# Fitting a minibinder to a winged helix-turn-helix domain

How does a small protein hold a surface that mixes oily side chains with charged and polar ones? Covering the oily groups is rewarding, but any polar group buried along the way needs a partner to replace its water. That is the problem posed by this winged helix-turn-helix domain-containing protein from Lactobacillaceae.

The target: MKNFESMNRSDQEAYLMLPIINELKQLGGQSTSKELKRNVVADDKLIQENVLTSFKKSLSTGRKYLPFNFPFNFAITNLVMAGMLERPKKGTLKLTKKARDFHGTGKELSDQVYEISLPEWYTRSEKNKKRKLLYIKLKKLINQN

The starting binder, 63 residues long: MFDFKNMTDEDMEELADALKNYYNTPVEGFKEAGETDEDIRQFKDQLLDIMRKILQQAREARQ

Co-folded model of the target and the binder:
């Protein structure tokens, strides 16, 4: 069994999608992003609890940030793009009917999410026509850093 | 993989633009969703650090 910290950024992002959906179901279908994050980490067997306190100092700004927020926020972004989550108000996340009706593995979920969200990533730049190949290469660089 | 050793100045600009576009997409989504300014700031700091590491690697490899 591979722990969460050993995954690259893309695998962490994909992994978190099902825990996020399942935790929101347990929380009644809606929660703040902060409360959701705490409960996902508390309930998941592969994620160490210290991910919520392992702050890093930004080399660019000198301010602190939490590295876990990268895969968590990108997982949320993809789930919203794919219609699994919505943001009914500031800082709040809610399951859609599509998410409530999902019953499958984490891989099945992330595959379905990426089938919808990847085209959205390709088209969100004003210079998007040649960006598909660059996006793929960029993801690899980000996974290595 | 990018081949950093053979990158021209134009290739470096293209890499920087690609990183900026990758950076802007989720930040724009969070602003639309009304995420707090502090949460957006922390996320932007992390993205900036990753982008700077990549650009530094490319710069050093070009010698």
């Amino acid at each position: 069994m591979k722990n969460f910290e050993s995954m690259n950024r893309s695998d962490q992002e994909a992994y978190l999608m099902l825990p996020i959906i399942n935790e929101l179901k347990q929380l009644g279908g809606q929660s703040t992003s902060k409360e959701l994050k705490r409960n996902v980490v508390a309930d998941d067997k592969l994620i160490q609890e210290n991910v919520l306190t392992s702050f890093k100092k930004s080399l660019s700004t000198g301010r602190k940030y939490l590295p876990f927020n990268f895969p968590f926020n990108f997982a949320i972004t993809n789930l919203v793009m794919a219609g699994m989550l919505e943001r009914p108000k500031k800082g709040t996340l809610k399951l859609t009917k599509k998410a409530r009706d999902f019953h499958g593995t984490g891989k099945e979920l992330s595959d379905q999410v990426y089938e919808i969200s990847l085209p959205e990533w390709y088209t969100r730049s004003e210079k998007n026509k040649k960006r598909k190949l660059l996006y793929i290469k960029l993801k690899k660089l980000i996974n290595q850093n | 993989m990018f081949d950093f050793k053979n990158m021209t100045d134009e290739d470096m600009e293209e890499l920087a633009d690609a990183l900026k576009n990758y950076y802007n997409t989720p930040v724009e989504g969070f602003k639309e969703a009304g995420e707090t300014d502090e949460d957006i700031r922390q996320f932007k700091d992390q993205l900036l650090d990753i982008m700077r590491k990549i650009l530094q690697q490319a710069r050093e490899a070009r010698q």

Every structure and binding effect here, however plausible, is computed rather than measured. Each mutant is compared with the template, the best design so far, and swaps are always in the binder.

## Glutamate 14 to aspartate, tyrosine 22 to valine, aspartate 49 to tyrosine

Glu14 grazes the target, Tyr22 lies against its Phe74, Tyr135, Leu138, Lys139 and Ile142, and Asp49 hydrogen-bonds to its Ser58–Ser60 stretch. True or false: with these swaps, the binder no longer binds as well as the template?

True, predicted binding is far worse, and no reliable binding arrangement emerges. Shrinking Tyr22 and enlarging Asp49 are both suspects, but blame cannot be assigned.

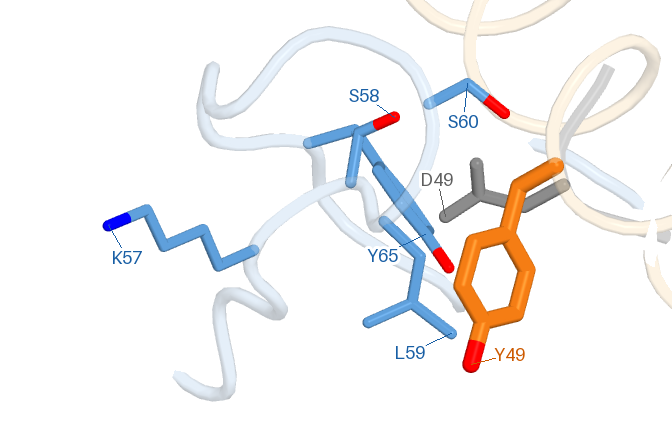
Aspartate 49 to tyrosine, overlaid on the earlier pose near target Ser58, Leu59 and Ser60, with the old side chain gray, the new orange and target residues blue. Throughout, dashed lines are the polar contacts of just the one model drawn; some don't hold up in repeat predictions, and the text doesn't count them.

## Methionine 1 to glutamine

Met1, at the chain's tip, brushes target Gln144. Does glutamine make the binder stickier?

No, it is predicted to be about equally sticky. Gln1 brushes target Lys137 instead, probably too lightly to matter.

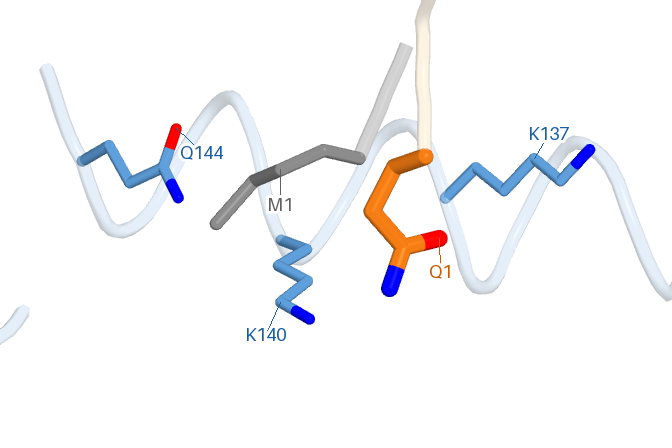
Methionine 1 to glutamine, with target Lys137, Lys140 and Gln144.

## Glutamine 46 to methionine

Gln46, in the second helix, rests against target Tyr65, Pro67 and Phe70, hydrogen-bonding to the proline's backbone. Would methionine be worth keeping?

Not especially; predicted binding barely changes. Met46 keeps those neighbors without the hydrogen bond, suggesting that covering the rings is the main job.

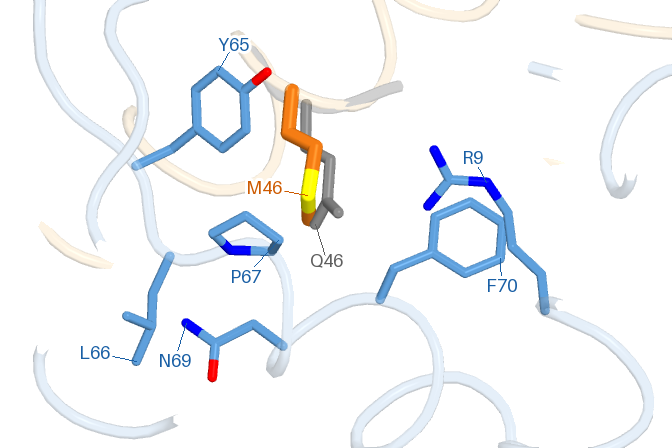
Glutamine 46 to methionine, with target Tyr65, Pro67 and Phe70.

## Alanine 18 to glycine

Ala18, in the first helix, sits against target Leu138. Is binding gained or reduced with glycine?

Gained, by a large predicted margin, and this becomes the template. Gly18 hardly reaches that leucine, but binder Thr25 now hydrogen-bonds to target Asn128, and binder Phe30 meets target Phe74 and Thr77, while some other contacts lapse. Losing the methyl group may let the helix settle more favorably.

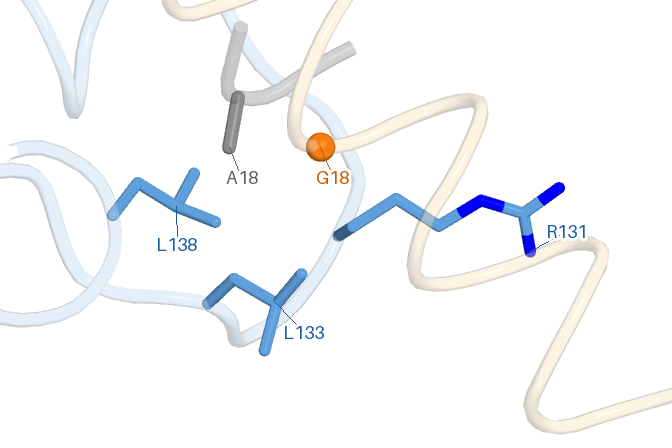
Alanine 18 to glycine, with target Arg131, Leu133 and Leu138.

## Leucine 48 to valine

Leu48, in the second helix, only skims target Ser60 and Thr61. Is valine predicted to strengthen or weaken binding?

To weaken it, greatly. Val48 still skims that serine, but the contacts just gained by binder Thr25 and Phe30 vanish. Valine suits helices poorly, so the effect may travel through the binder's fold.

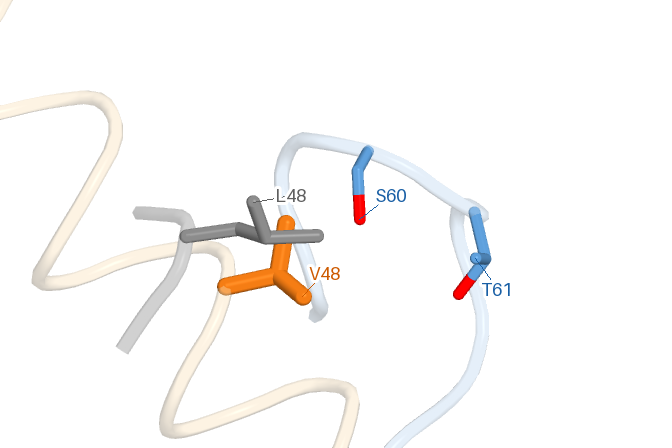
Leucine 48 to valine, with target Ser60 and Thr61.

## Leucine 48 to phenylalanine

The same lightly engaged leucine now becomes an aromatic. How does that affect binding?

Unfavorably: predicted binding suffers badly. Phe48 finds no lasting target contact, and binder Asp37 loses a salt bridge to target Lys90. The local contacts explain little, but with smaller and larger replacements both losing, leucine's shape may support the binder itself.

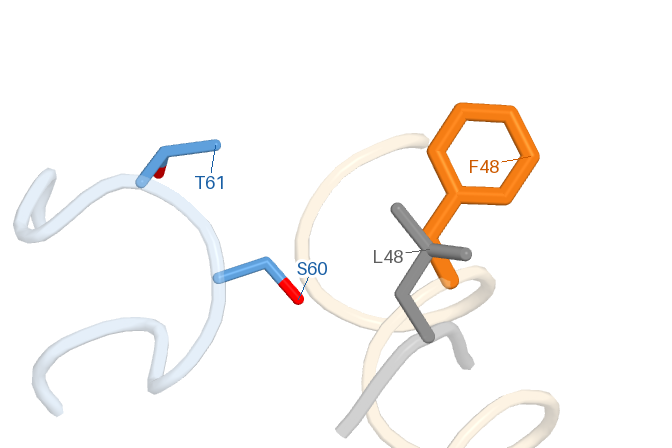
Leucine 48 to phenylalanine, with target Ser60 and Thr61.

## Glutamate 35 to tyrosine, threonine 36 to serine, phenylalanine 43 to leucine

In the loop between helices, Glu35 touches target Asn73, hydrogen-bonds to its Thr77 and forms a salt bridge with its Arg87, while Thr36 grazes its Gly91. Phe43 meets the target's Phe70 and Phe74. True or false: this mutant binds less well than the template?

False; it is predicted to bind better, and all three swaps carry forward. Tyr35 hydrogen-bonds to target Thr77, Arg87 and the Asn73 backbone, Ser36 makes no persistent contact, and Leu43 retains both phenylalanine neighbors. Tyrosine's broad ring and hydroxyl plausibly suit this polar patch, but no swap can take sole credit.

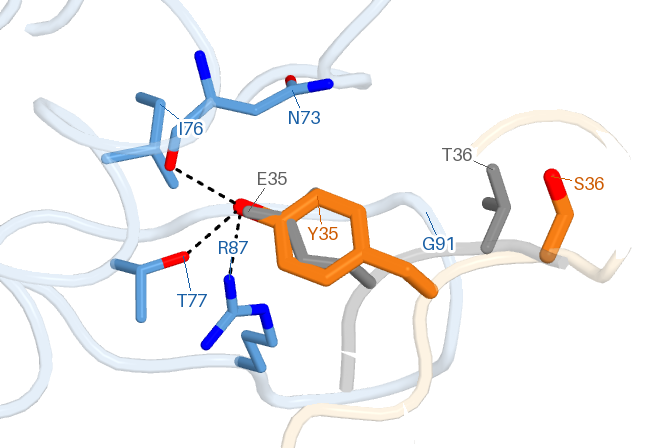
Glutamate 35 to tyrosine and threonine 36 to serine, with target Asn73, Thr77, Arg87 and Gly91.

## Aspartate 17 to glycine, leucine 19 to asparagine, leucine 48 to methionine

Asp17 forms a salt bridge with target Lys127, Leu19 nestles against its Leu138 and Ile142, and Leu48 skims its Ser60. Do these swaps make the binder stickier?

No, far less sticky in the model. Gly17 and Asn19 disengage, Met48 still skims the serine, and the binder shifts. Losing a charge pair and an oily contact could both hurt, as could changing Leu48.

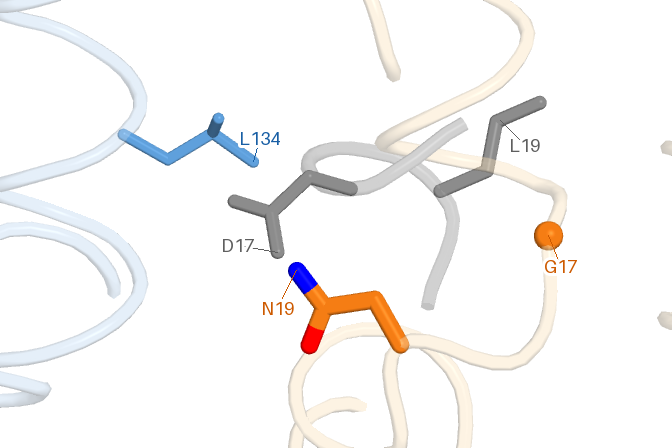
Leucine 19 to asparagine and aspartate 17 to glycine near target Leu134, with the old binder overlaid on the new pose.

## Glutamate 38 to aspartate

Glu38, in the second helix, has no regular target partner. Would aspartate be worth adopting?

Not really; computed binding hardly moves. Asp38 keeps the charge and likewise stays clear of the target.

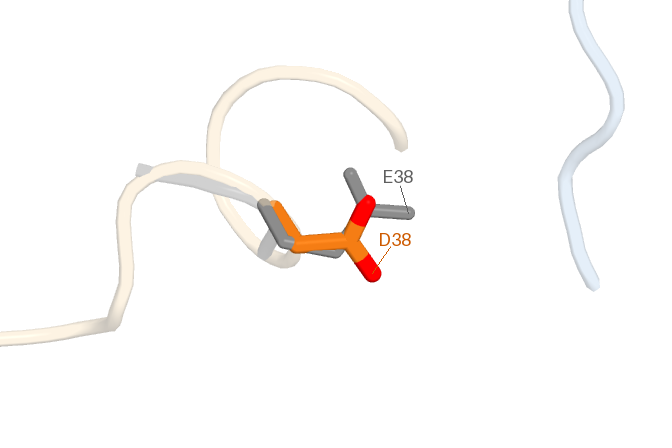
Glutamate 38 to aspartate, with no target residue close enough to draw.

## Phenylalanine 2 to tyrosine, glycine 18 to arginine, arginine 41 to aspartate

Phe2 leans on target Leu134, Leu138 and Leu141, and Gly18 just reaches its Leu138. Arg41 lies against the target's like-charged Arg63 and hydrogen-bonds to its Lys64 backbone. Is binding gained or reduced?

Sharply reduced, the prediction says, with no dependable placement for the binder. Arginine may crowd the spot where glycine helped, though the other swaps could contribute.

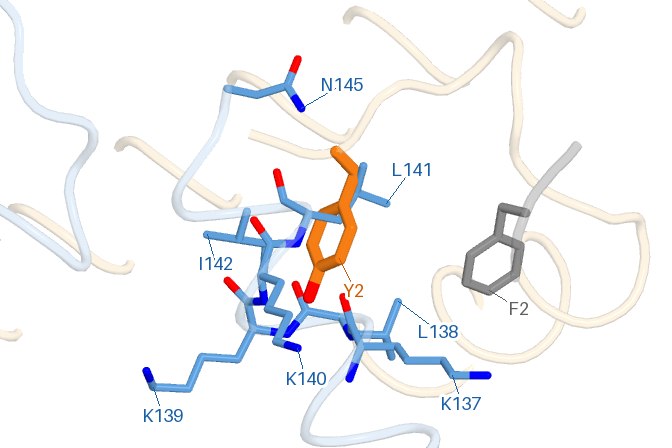
Phenylalanine 2 to tyrosine, overlaid on the earlier pose near target Lys137, Leu138 and Leu141.

## Isoleucine 50 to valine

Ile50 touches target Arg9, Ile142 and Asn145. Should valine strengthen or weaken binding?

Neither; predicted binding stays about the same. Val50 loses the arginine but keeps the other two, which apparently suffices.

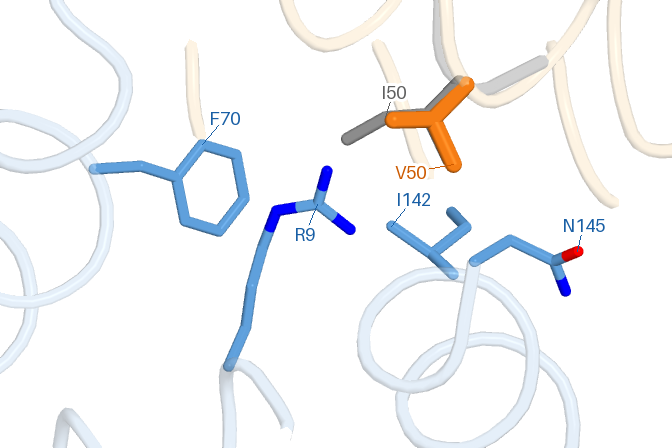
Isoleucine 50 to valine, with target Arg9, Ile142 and Asn145.

## Proline 26 to serine

Pro26, within the first helix, abuts target Phe74. What does serine do to binding?

It is favorable: predicted binding improves, giving a new template. Ser26 keeps that contact, while binder Glu14 reaches target Lys132 and binder Asn21 hydrogen-bonds to the target's Ser125 backbone, though some oily contacts near the binder's start are lost. Proline lacks the backbone NH that helices use, so replacing it may relieve a distortion.

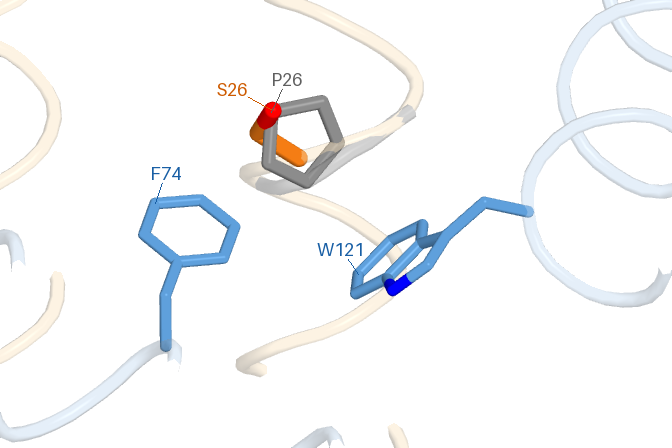
Proline 26 to serine, with target Phe74 and Trp121.

## Glutamine 46 to aspartate

Gln46 now lies against target Tyr65 and Phe70. True or false: aspartate here leaves the binder behind the template?

True, far behind in predicted binding. Asp46 keeps both neighbors and even adds a salt bridge to target Arg9. Since methionine was tolerated, the likely problem is pulling a charged group out of water to sit beside aromatic rings.

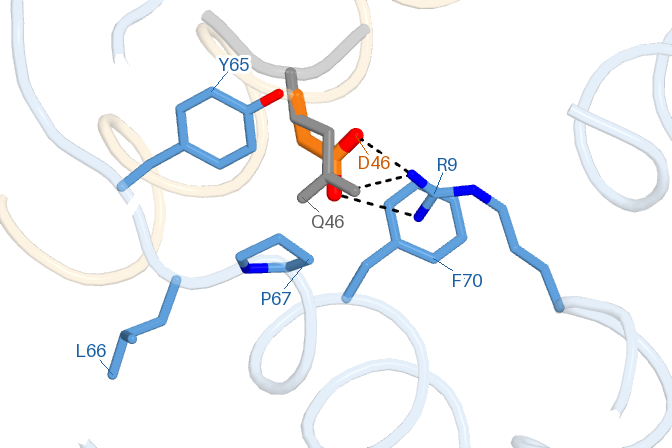
Glutamine 46 to aspartate, with target Arg9, Tyr65 and Phe70.

## Aspartate 45 to tryptophan

Asp45 touches target Ser58, hydrogen-bonds to its Thr61 and pairs with its Arg63. Does tryptophan make the binder stickier?

No, it is predicted to be much less sticky. Trp45 spreads over target Ser58, Arg63, Lys64 and Tyr65, but both polar bonds go, as do binder Arg41's contacts. Bulk seems a poor substitute for matched charge here.

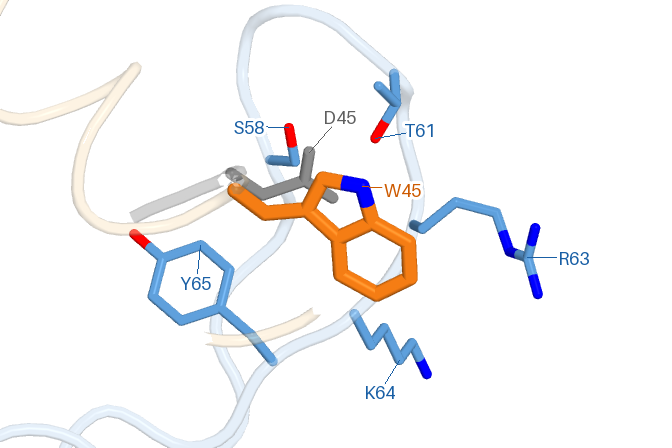
Aspartate 45 to tryptophan, with target Ser58, Thr61, Arg63 and Tyr65.

## Phenylalanine 30 to tryptophan

Phe30 fits against target Asn73 and Phe74. Would tryptophan be worth keeping?

No, predicted binding declines steeply. Trp30 retains only Phe74, and binder Ser26 and Leu43 both lose touch with that target residue. The larger ring probably disrupts a snug cluster.

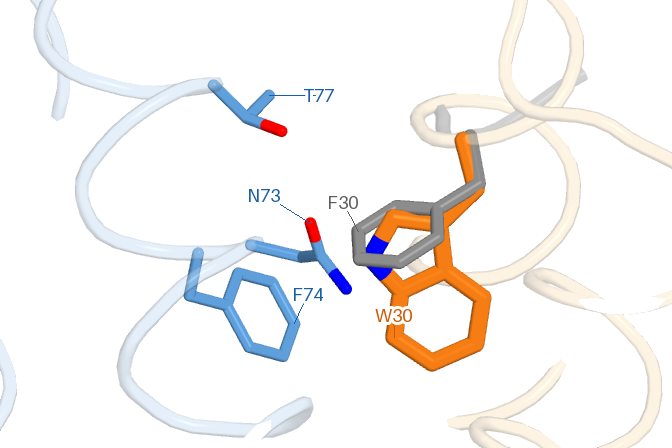
Phenylalanine 30 to tryptophan, with target Asn73, Phe74 and Thr77.

## Methionine 12 to phenylalanine, lysine 44 to arginine, lysine 53 to asparagine

Met12 and Lys44 have no consistent target contact, and Lys53 brushes target Asn145. Is binding gained or reduced?

Neither; the prediction is essentially unchanged. The replacements are just as uninvolved, which likely explains the tolerance.

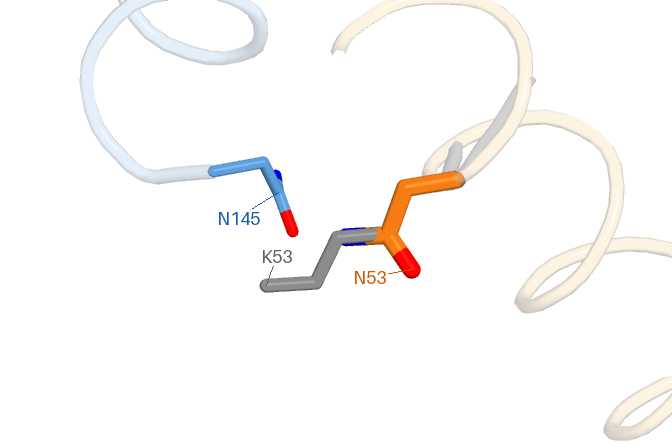
Lysine 53 to asparagine, with target Asn145.

## Glutamine 57 to asparagine

Gln57 hydrogen-bonds to Asn145, the last residue of the target sequence. Is asparagine expected to strengthen or weaken binding?

Neither; computed binding holds about level. The shorter Asn57 loses the bond, suggesting that this peripheral link contributes little.

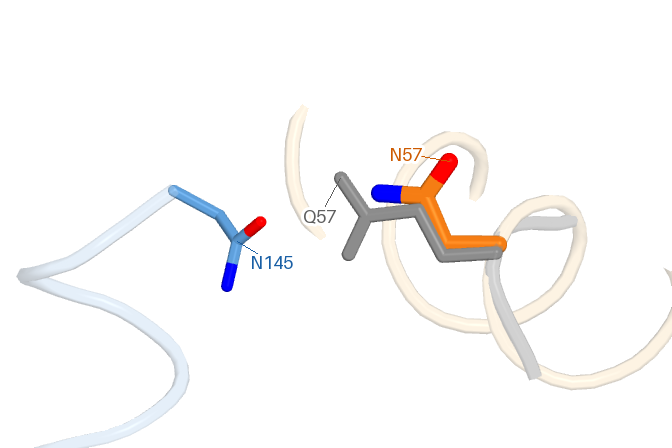
Glutamine 57 to asparagine, with target Asn145.

## Alanine 33 to leucine

Ala33 hydrogen-bonds through its backbone to target Arg87. What effect does leucine have?

A neutral one: predicted binding is about the same. Leu33 keeps the bond and reaches target Thr77 and Val80, so added contact need not bring a gain.

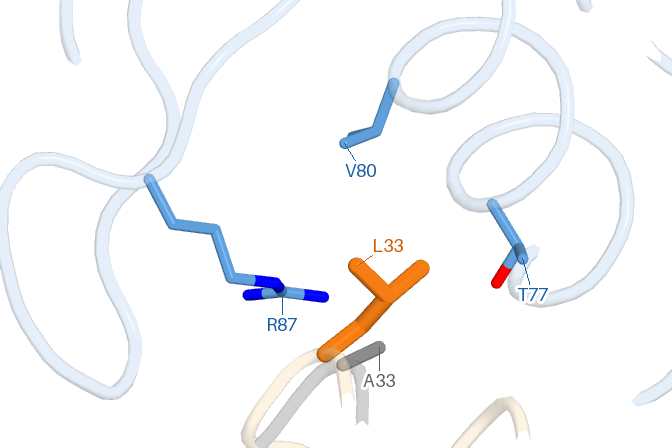
Alanine 33 to leucine, with target Thr77, Val80 and Arg87.

## Aspartate 49 to glycine

Asp49 sits against target Ser58 and hydrogen-bonds to its Tyr65 and Leu59 backbone. True or false: with glycine, the binder falls short of the template?

True, predicted binding is far weaker. Gly49 loses these contacts and the whole binder shifts. The aspartate probably anchors the second helix, consistent with the poor showing of the mutant that included Tyr49.

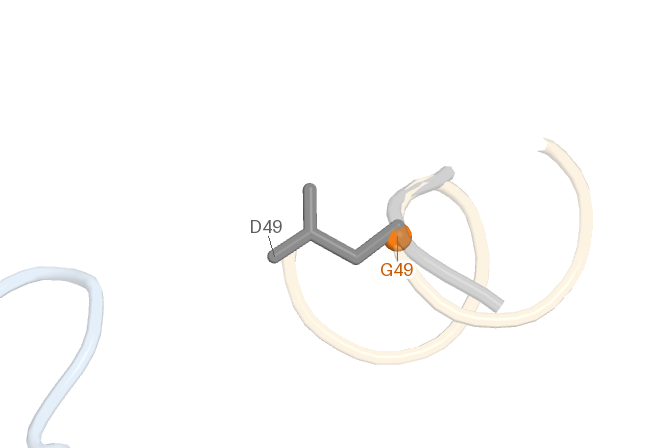
Aspartate 49 to glycine, with the old binder overlaid on the new pose and no target residue close enough to draw.

## What this target wants

The best design carries alanine 18 to glycine, proline 26 to serine, glutamate 35 to tyrosine, threonine 36 to serine and phenylalanine 43 to leucine. It is predicted to bind far better than the start, with a confidently modelled interface.

Its sequence: MFDFKNMTDEDMEELADGLKNYYNTSVEGFKEAGYSDEDIRQLKDQLLDIMRKILQQAREARQ

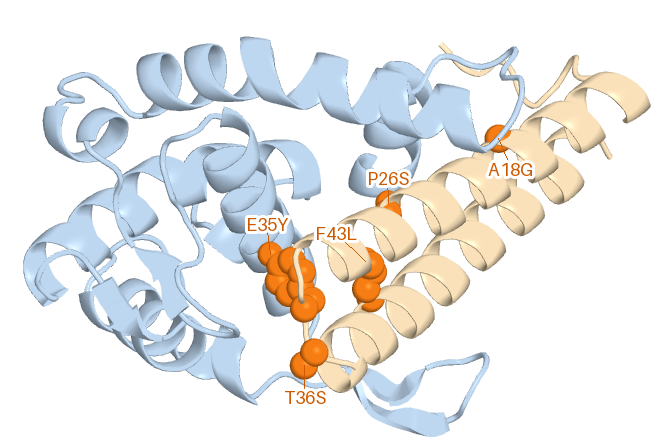
The final complex, target pale blue and binder pale orange, with changed side chains as orange spheres.

The predictions favor snug nonpolar contact: binder Phe30 and Leu43 against target Phe74, with binder Leu19 and Tyr22 around target Ile142. They favor glycine at binder position 18 and serine over proline at 26. Tyr35 appears well suited to target Asn73, Thr77 and Arg87, though it was never tested alone.

On the second helix, they favor Asp45 and Asp49 for polar bonds to the target's Ser58–Tyr65 stretch, a neutral side chain at 46, and leucine at 48 despite its slight contact. Binder positions 1, 33, 38, 50 and 57 accept the swaps tried without benefit. The things to avoid are extra bulk at 30 or 45, a negative charge at 46, and stripping away the side chain at 49.